# Designing a nanobody against PatD

Target, the heterocyst frequency control protein PatD from Planktothrix (possibly one domain of it): MLSKSTSQAIDQFQNTLKQLHTTLILVPFDSTDLKQTFQQAKVTFQTQIMGINESDFDPPVESKIQSYLTETHKQMRLLEMDLKFLQASHQSATFRTRLTQIQNRLDLLLSYGEAILKDV

Starting nanobody: QVQLQESGGGLVQPGGSLRLSCAASGDISSIKIWGWYRQAPGHQRELVAVKIDERHIGYTESVKGRFTISRDNARKMVYLQMNSLKPEDTAVYYCNANTRYGVTVEPDPDSYWGQGTQVTVSS

In silico complex, binder last:
């Protein structure tokens, strides 16, 4: 099962993702606030999530943590790129498409954390 | 299925207050986000307030400090306390519930909406 410190790290990261979602759903965004809330999520991921060692856990928990880390890292990289493209968007249709993609990505990220926390 | 019903709208003078209520029925266990939206005639529906949990609440800039979203999960109620009302707040107000975090203001099948309650702010 997850350790208390690992569960707290994942919960803290989930909170940064919820804050980012709240910022994005409120249109128009403050671009400074958006950058700051994404930076909080990125720093929390780098300092607290990427340091989780799945080998400290027994199978099947090890496998679930490995999948969580791999998929979450992938989505965080894609999210950063999407946010850069969102800020460069000048047409409303392109902006809306990119915003929808970002929101779907946040839903995936939040779902990953919910699943790993529920299974333990 | 979730059904939402708003109440508490009405006519009020500038500077006045109203409290909107939203009664939810059905299985609300899958709801991730609760919200209030408004739509004035000839305008697109806009987000007013959103609540994920007690630590993650957002308000559109024009209502910050004047409106408060709250929830009573045991009674399946969501509220919008509206203070210091202005003529610009005149709109139909909609309660909203979403089963996903990544939804937008646009309708989709993961989103539930009430029928709306009219708020009119005029002297």
């Amino acid at each position: 099962m997850l350790s208390k410190s690992t569960s707290q790290a994942i919960d803290q990261f989930q909170n940064t993702l919820k804050q980012l979602h709240t910022t994005l759903i409120l249109v128009p965004f403050d671009s400074t606030d958006l950058k700051q809330t994404f930076q909080q999520a990125k720093v929390t991921f780098q300092t607290q999530i990427m340091g989780i060692n799945e080998s400290d856990f027994d199978p099947p928990v090890e496998s679930k943590i490995q999948s969580y880390l791999t998929e979450t890292h992938k989505q965080m990289r894609l999210l950063e790129m999407d946010l850069k493209f969102l800020q460069a968007s000048h047409q409303s249709a392109t902006f809306r498409t990119r915003l929808t993609q970002i929101q779907n990505r946040l839903d995936l990220l939040l779902s990953y954390g919910e699943a790993i926390l529920k299974d333990v | 299925q979730v059904q939402l019903q708003e109440s508490g709208g009405g006519l009020v003078q500038p500077g006045g207050s109203l409290r909107l209520s939203c009664a939810a029925s059905g299985d609300i266990s899958s709801i991730k986000i609760w919200g209030w939206y408004r739509q004035a005639p000839g305008h697109q529906r806009e987000l007013v307030a959103v609540k994920i949990d007690e630590r993650h609440i957002g308000y559109t800039e024009s209502v910050k400090g004047r409106f408060t979203i709250s929830r009573d999960n045991a009674r399946k109620m969501v509220y919008l306390q509206m203070n210091s009302l202005k003529p610009e707040d005149t709109a139909v107000y909609y309660c909203n519930a979403n089963t996903r975090y990544g939804v937008t203001v646009e309708p989709d099948p993961d989103s539930y909406w009430g029928q709306g309650t009219q708020v009119t702010v005029s002297s």

The site is largely helical, with one stretch of the target running from Asn15 to Leu26 and another around Gln103 to Glu114. The nanobody meets the first mainly with its CDR2 loop and the second mainly with CDR3. Numbering is sequential along each chain, not by an antibody scheme.

All structures and mutation effects here are computed, not measured. Each step is compared with the baseline, the best design so far, and its mutations are kept only if it becomes the new baseline.

## Position 59 and CDR3

Q: The binder's Tyr59, in CDR2, only grazes the target's Leu26. What does Tyr59Ile do?

A: Predicted affinity is essentially unchanged. Isoleucine makes the same glancing contact, suggesting that the aromatic ring contributes little.

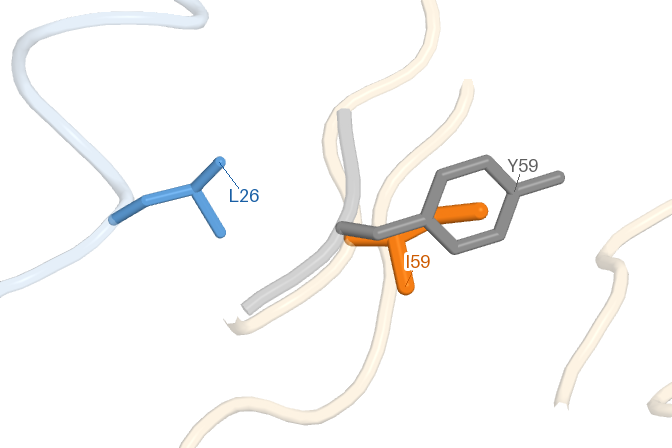
Tyr59Ile beside the target's Leu26, with the old side chain gray, the new one orange and target residues blue, as in all close-ups. Throughout, dashed lines are the polar contacts of just the one model drawn; the description keeps to bonds found in a majority of the models.

Q: Tyr101, in CDR3, lies against the target's Leu110 and Glu114, hydrogen-bonds to Glu114, and bonds through its backbone to His21 and Asp107. What about Tyr101Thr?

A: The variant ranks far lower and has no reliable predicted binding position. Threonine keeps a hydroxyl, but is probably too short to reach Glu114 or cover Leu110.

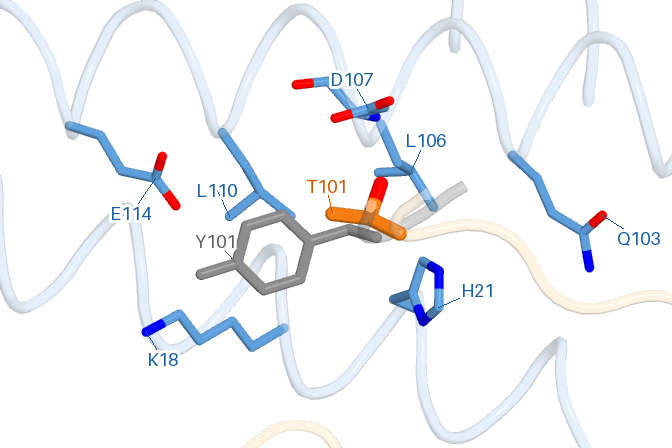
Tyr101Thr with target residues including His21, Asp107, Leu110 and Glu114.

Q: Arg100 forms a salt bridge with the target's Asp107 and a hydrogen bond with Asn104, while Val103 brushes its His21, Ile25 and Gln103. How does Arg100Leu + Val103Thr fare?

A: Predicted affinity decreases sharply, and the placement becomes uncertain. Leucine can make neither of arginine's polar bonds, a likely cause, though the two mutations cannot be separated.

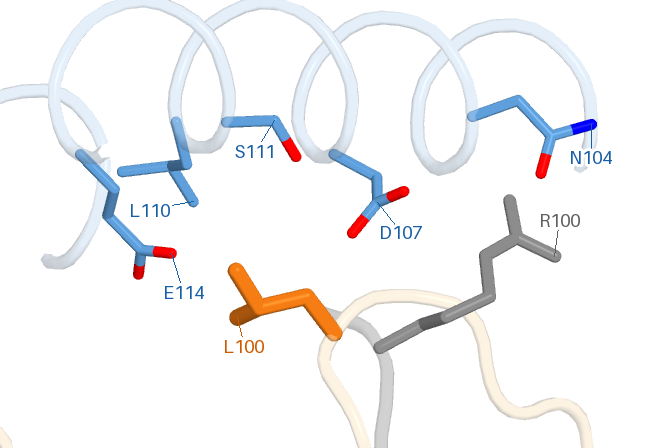
Arg100Leu, overlaid on the earlier pose, near the target's Asn104 and Asp107.

Q: Tyr59 skims the target's Leu26, and Thr99, in CDR3, has no lasting contact with the target. What follows from Tyr59Asp + Thr99Leu?

A: The pair scores far above the baseline and replaces it. Asp59 still only skims Leu26, and the binder's Leu99 makes no consistent contact. Elsewhere, framework Glu61 now meets the target's Pro28, while Leu47 leaves its Leu26 and Tyr101 loses the backbone bond to its His21. These shifts do not clearly explain the gain, and neither mutation can be credited alone.

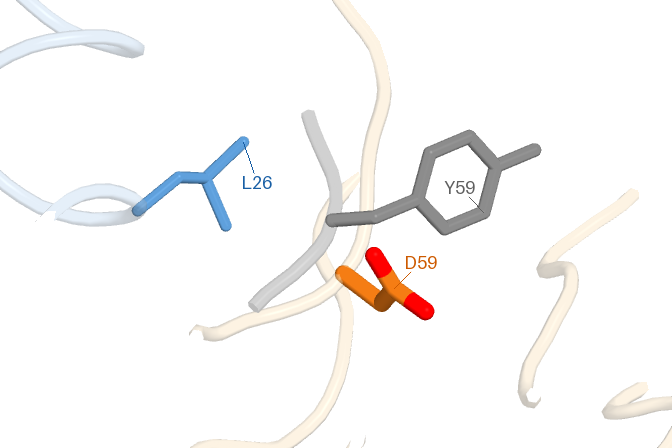
Tyr59Asp beside the target's Leu26.

## The CDR2 face

Q: Val50 rests on the target's Ile25 and Leu26. What is the effect of Val50Leu?

A: Predicted affinity increases, making this the new baseline. Leucine touches the same two residues, and its extra carbon probably fills the space over this hydrophobic patch more completely.

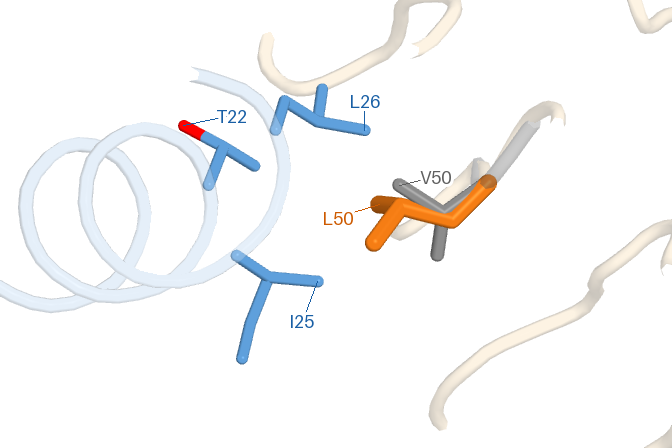
Val50Leu with the target's Thr22, Ile25 and Leu26.

Q: Asp53 makes a salt bridge with the target's Lys18, and Asp59 sits at the fringe of its Leu26. How does Asp53Gln + Asp59Phe compare?

A: It ranks far lower, with no dependable docking position. Neutral glutamine cannot form the salt bridge, which may be the reason, but Phe59 could share the blame.

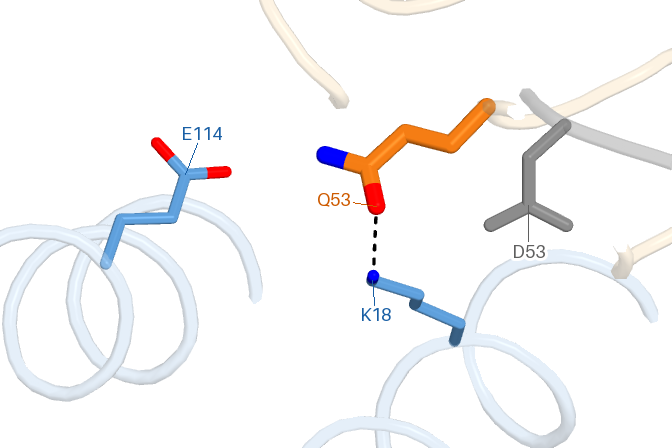
Asp53Gln with the target's Lys18 and Glu114.

Q: Asp53Glu lengthens the partner of the target's Lys18 while keeping its negative charge. What happens?

A: The predicted effect is strongly negative, and the binding position is again uncertain. Charge alone seems insufficient: the salt bridge, or the loop's shape, may depend on aspartate's short reach.

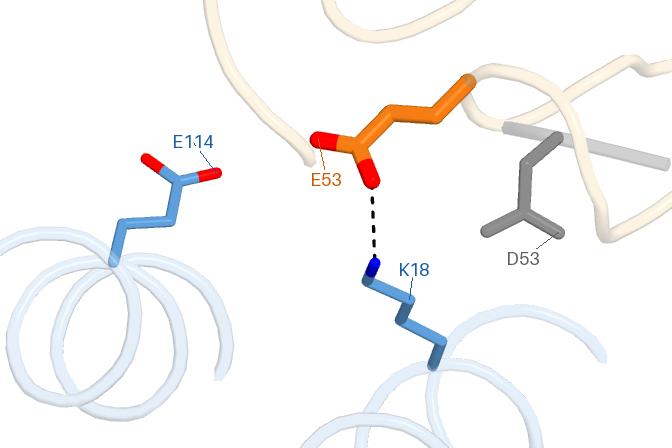
Asp53Glu with the target's Lys18 and Glu114.

Q: His56 lies against the target's Asn15, Lys18 and Gln19 and hydrogen-bonds to the Asn15 backbone. What does His56Tyr bring?

A: The variant is predicted to bind much more weakly and cannot be placed reliably. Tyrosine is longer and lacks histidine's ring nitrogens, so it probably cannot make the same bond in the same space.

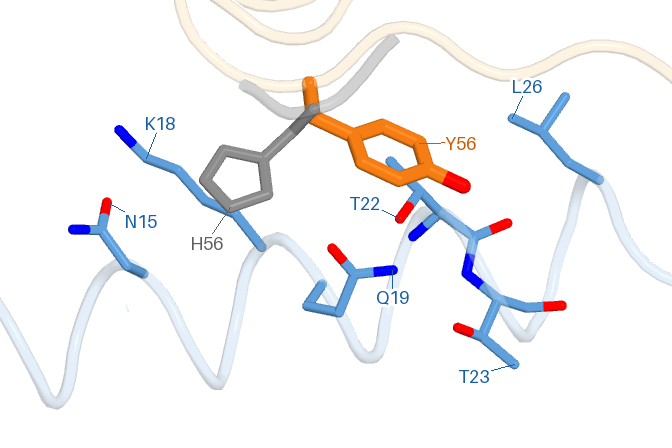
His56Tyr, overlaid on the earlier pose, near the target's Asn15, Lys18 and Gln19.

## The CDR3 tip

Q: Tyr101 now touches the target's Lys18, Asp107, Leu110 and Glu114, with hydrogen bonds to Asp107 and Glu114. How does Tyr101Trp do?

A: It scores far below the baseline. Tryptophan keeps the other contacts and restores the backbone bond to the target's His21, but loses Glu114 entirely. A larger ring apparently cannot make up for the tyrosine hydroxyl.

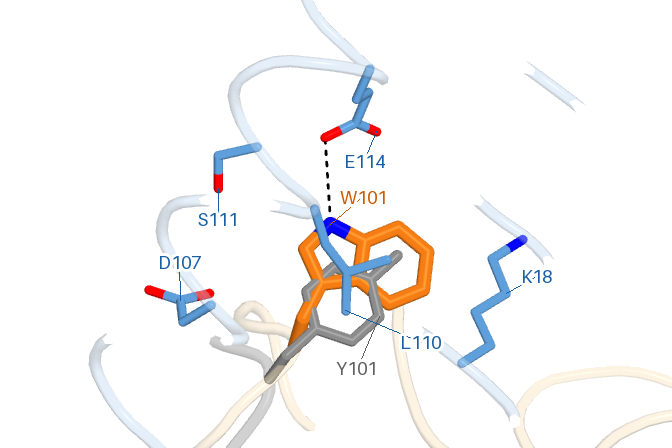
Tyr101Trp with target residues including Lys18, Asp107, Leu110 and Glu114.

Q: Gly102 makes only slight contact with the target's His21 and Gln103. What comes of Gly102Val?

A: This design is predicted to bind more tightly and becomes the baseline. Valine settles against the target's Gln103, while the binder's Ile52 and the Tyr101 backbone both engage its His21. The branched side chain probably fills a gap and may also stiffen the loop.

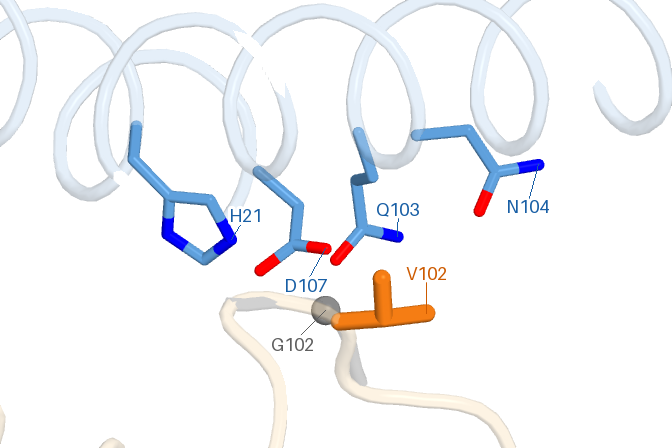
Gly102Val with the target's His21, Gln103, Asn104 and Asp107.

## Packing and charge across both loops

Q: Leu50 covers the target's Ile25 and Leu26, and Ile52 contacts its Lys18 and His21. Where does Leu50Pro + Ile52Leu rank?

A: Far lower. Pro50 retains only Ile25 and Leu52 only Lys18, while the binder's His56 loses its bond to the target's Asn15 and its packing against Lys18 and Gln19. Proline may distort the backbone and displace CDR2, though either mutation could contribute.

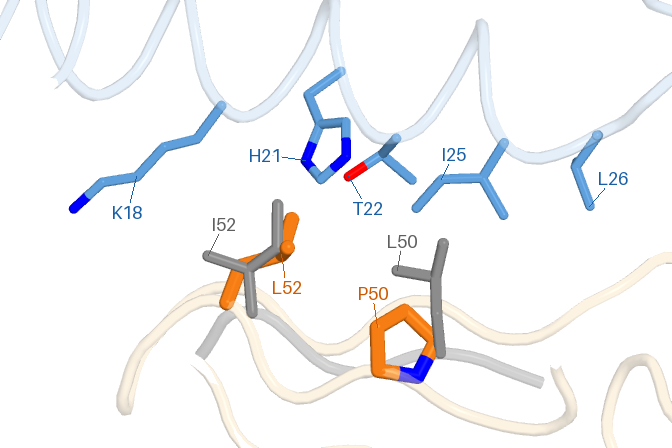
Leu50Pro + Ile52Leu with the target's Lys18, His21, Thr22, Ile25 and Leu26.

Q: Arg100 bonds with the target's Asn104 and Asp107, and Val102 leans on its Gln103. What does Arg100Gly + Val102Ile do?

A: Predicted affinity decreases steeply. Gly100 has no lasting contact, and Ile102 moves to the target's Leu99. His56 also loses its bond to the target's Asn15, and Tyr101 its contact with Lys18. Removing arginine plausibly lets the binder slip, but this pair does not isolate that effect.

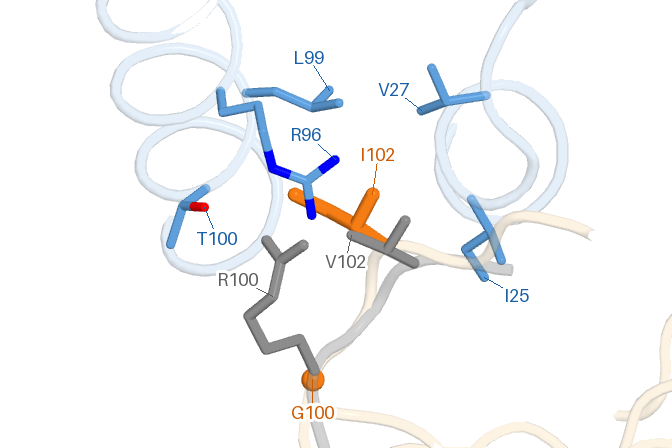
Arg100Gly + Val102Ile, with the old binder overlaid on the new pose, near target residues including Ile25, Arg96 and Leu99.

Q: Tyr101 spans the target's Lys18, His21, Asp107, Leu110 and Glu114. What is the result of Tyr101Lys?

A: The predicted effect is strongly negative. Lysine forms a salt bridge with Glu114 and touches the target's Leu110 and Ser111, but gives up the Lys18 contact and the backbone bond to His21. The binder's Val102 and Val103 shift their contacts too. With the threonine and tryptophan results, this suggests that the position needs both a ring and a well-placed hydrogen bond to Glu114.

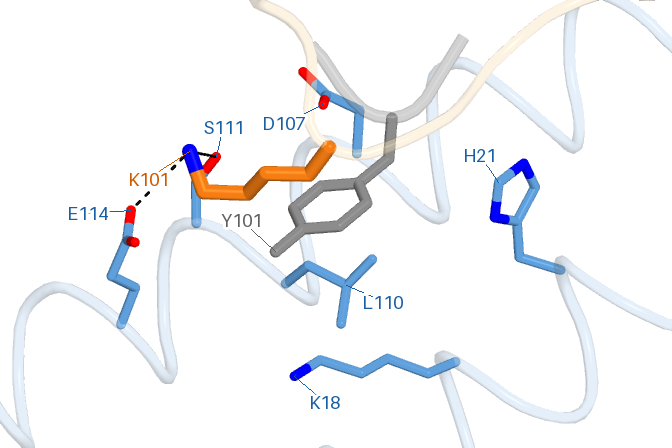
Tyr101Lys with target residues including Lys18, Leu110, Ser111 and Glu114.

Q: Asp53Lys reverses the charge of the residue paired with the target's Lys18. How does it fare?

A: It ranks far lower, and no trustworthy binding position emerges. Two lysines would be expected to repel, and like glutamine and glutamate, lysine is longer than the aspartate it replaces.

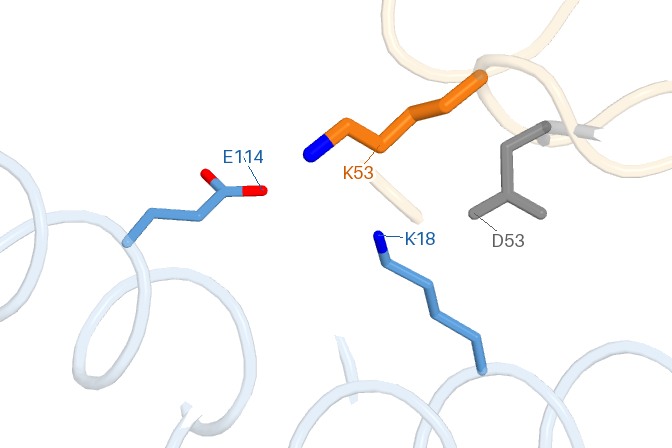
Asp53Lys, overlaid on the earlier pose, with the target's Lys18 and Glu114.

## The edge of CDR2

Q: Ile57 only brushes the target's Thr22 and Leu26. What does the small, polar substitution Ile57Ser do?

A: It ranks about level with the baseline. Serine keeps the same faint contacts, and the binder's Val103 comes off the target's Ile25 at no evident cost.

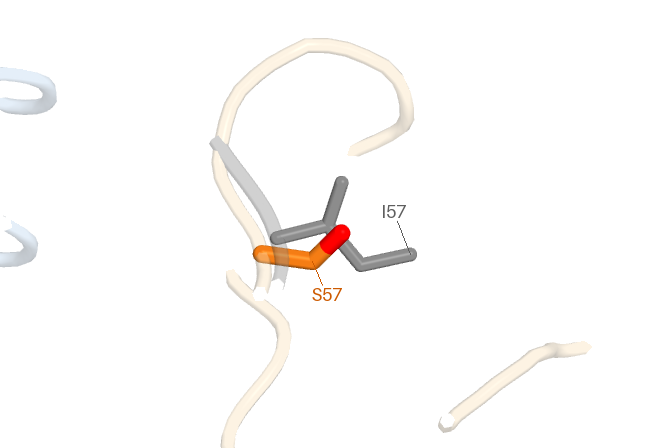
Ile57Ser, with no target residue close enough to be drawn.

Q: Ile57Glu puts a negative charge at the same spot, near the target's Thr22 and Leu26. What changes?

A: Predicted affinity holds roughly steady. Glutamate hardly meets either residue, and its charge probably stays in solvent.

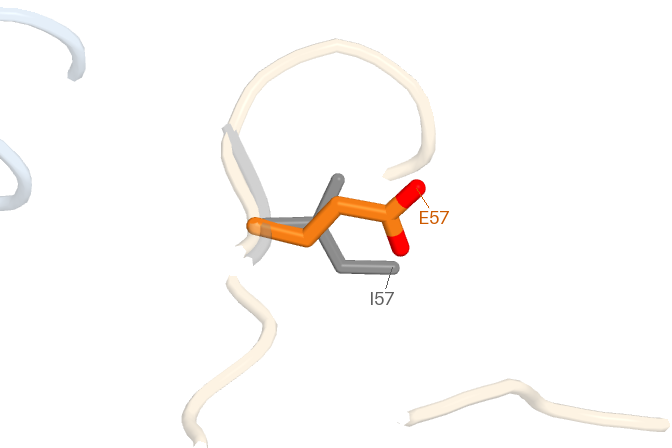
Ile57Glu, with no target residue near enough to show.

Q: Ile57Val trims one carbon from this light contact with the target's Thr22 and Leu26. What is the effect?

A: The predicted effect is neutral, and the contacts remain marginal. Polar, charged and hydrophobic side chains all fare alike, suggesting that position 57 lies outside the working interface.

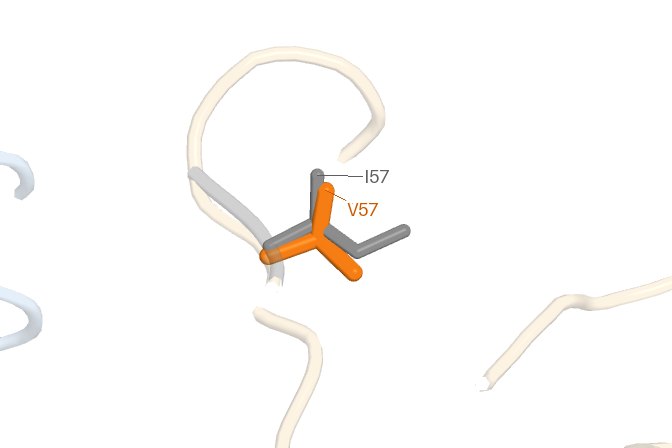
Ile57Val, with no target residue within drawing range.

## The whole interface

The best design carries Val50Leu + Tyr59Asp + Thr99Leu + Gly102Val. It ranks far higher than the starting nanobody, and its interface is predicted with confidence.

Final sequence: QVQLQESGGGLVQPGGSLRLSCAASGDISSIKIWGWYRQAPGHQRELVALKIDERHIGDTESVKGRFTISRDNARKMVYLQMNSLKPEDTAVYYCNANLRYVVTVEPDPDSYWGQGTQVTVSS

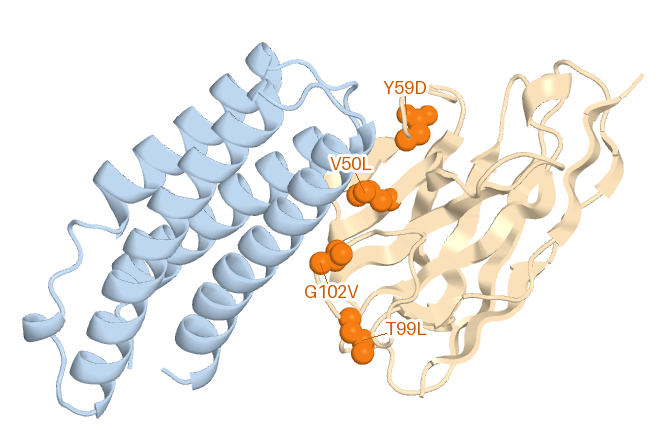
The final complex, with the target pale blue, the binder pale orange and side chains that differ from the start as orange spheres.

Q: What does PatD want from a binder?

A: The predictions favor closely fitted polar anchors: Asp53 against the target's Lys18, His56 at its Asn15 backbone, and Tyr101 across its Leu110 to Glu114. Arg100, facing the target's Asn104 and Asp107, probably belongs with them, although it was only changed in pairs.

Around these anchors, they favor modestly larger hydrophobic side chains, with Leu50 over the target's Ile25 and Leu26, and Val102 against its Gln103. Asp59 and Leu99 help as a pair despite little direct contact, while position 57 tolerates varied chemistry.

They disfavor resizing or recharging the anchors, even by swaps as mild as aspartate to glutamate or tyrosine to tryptophan, and they disfavor Leu50Pro + Ile52Leu, which loosens CDR2's modelled hold on the target.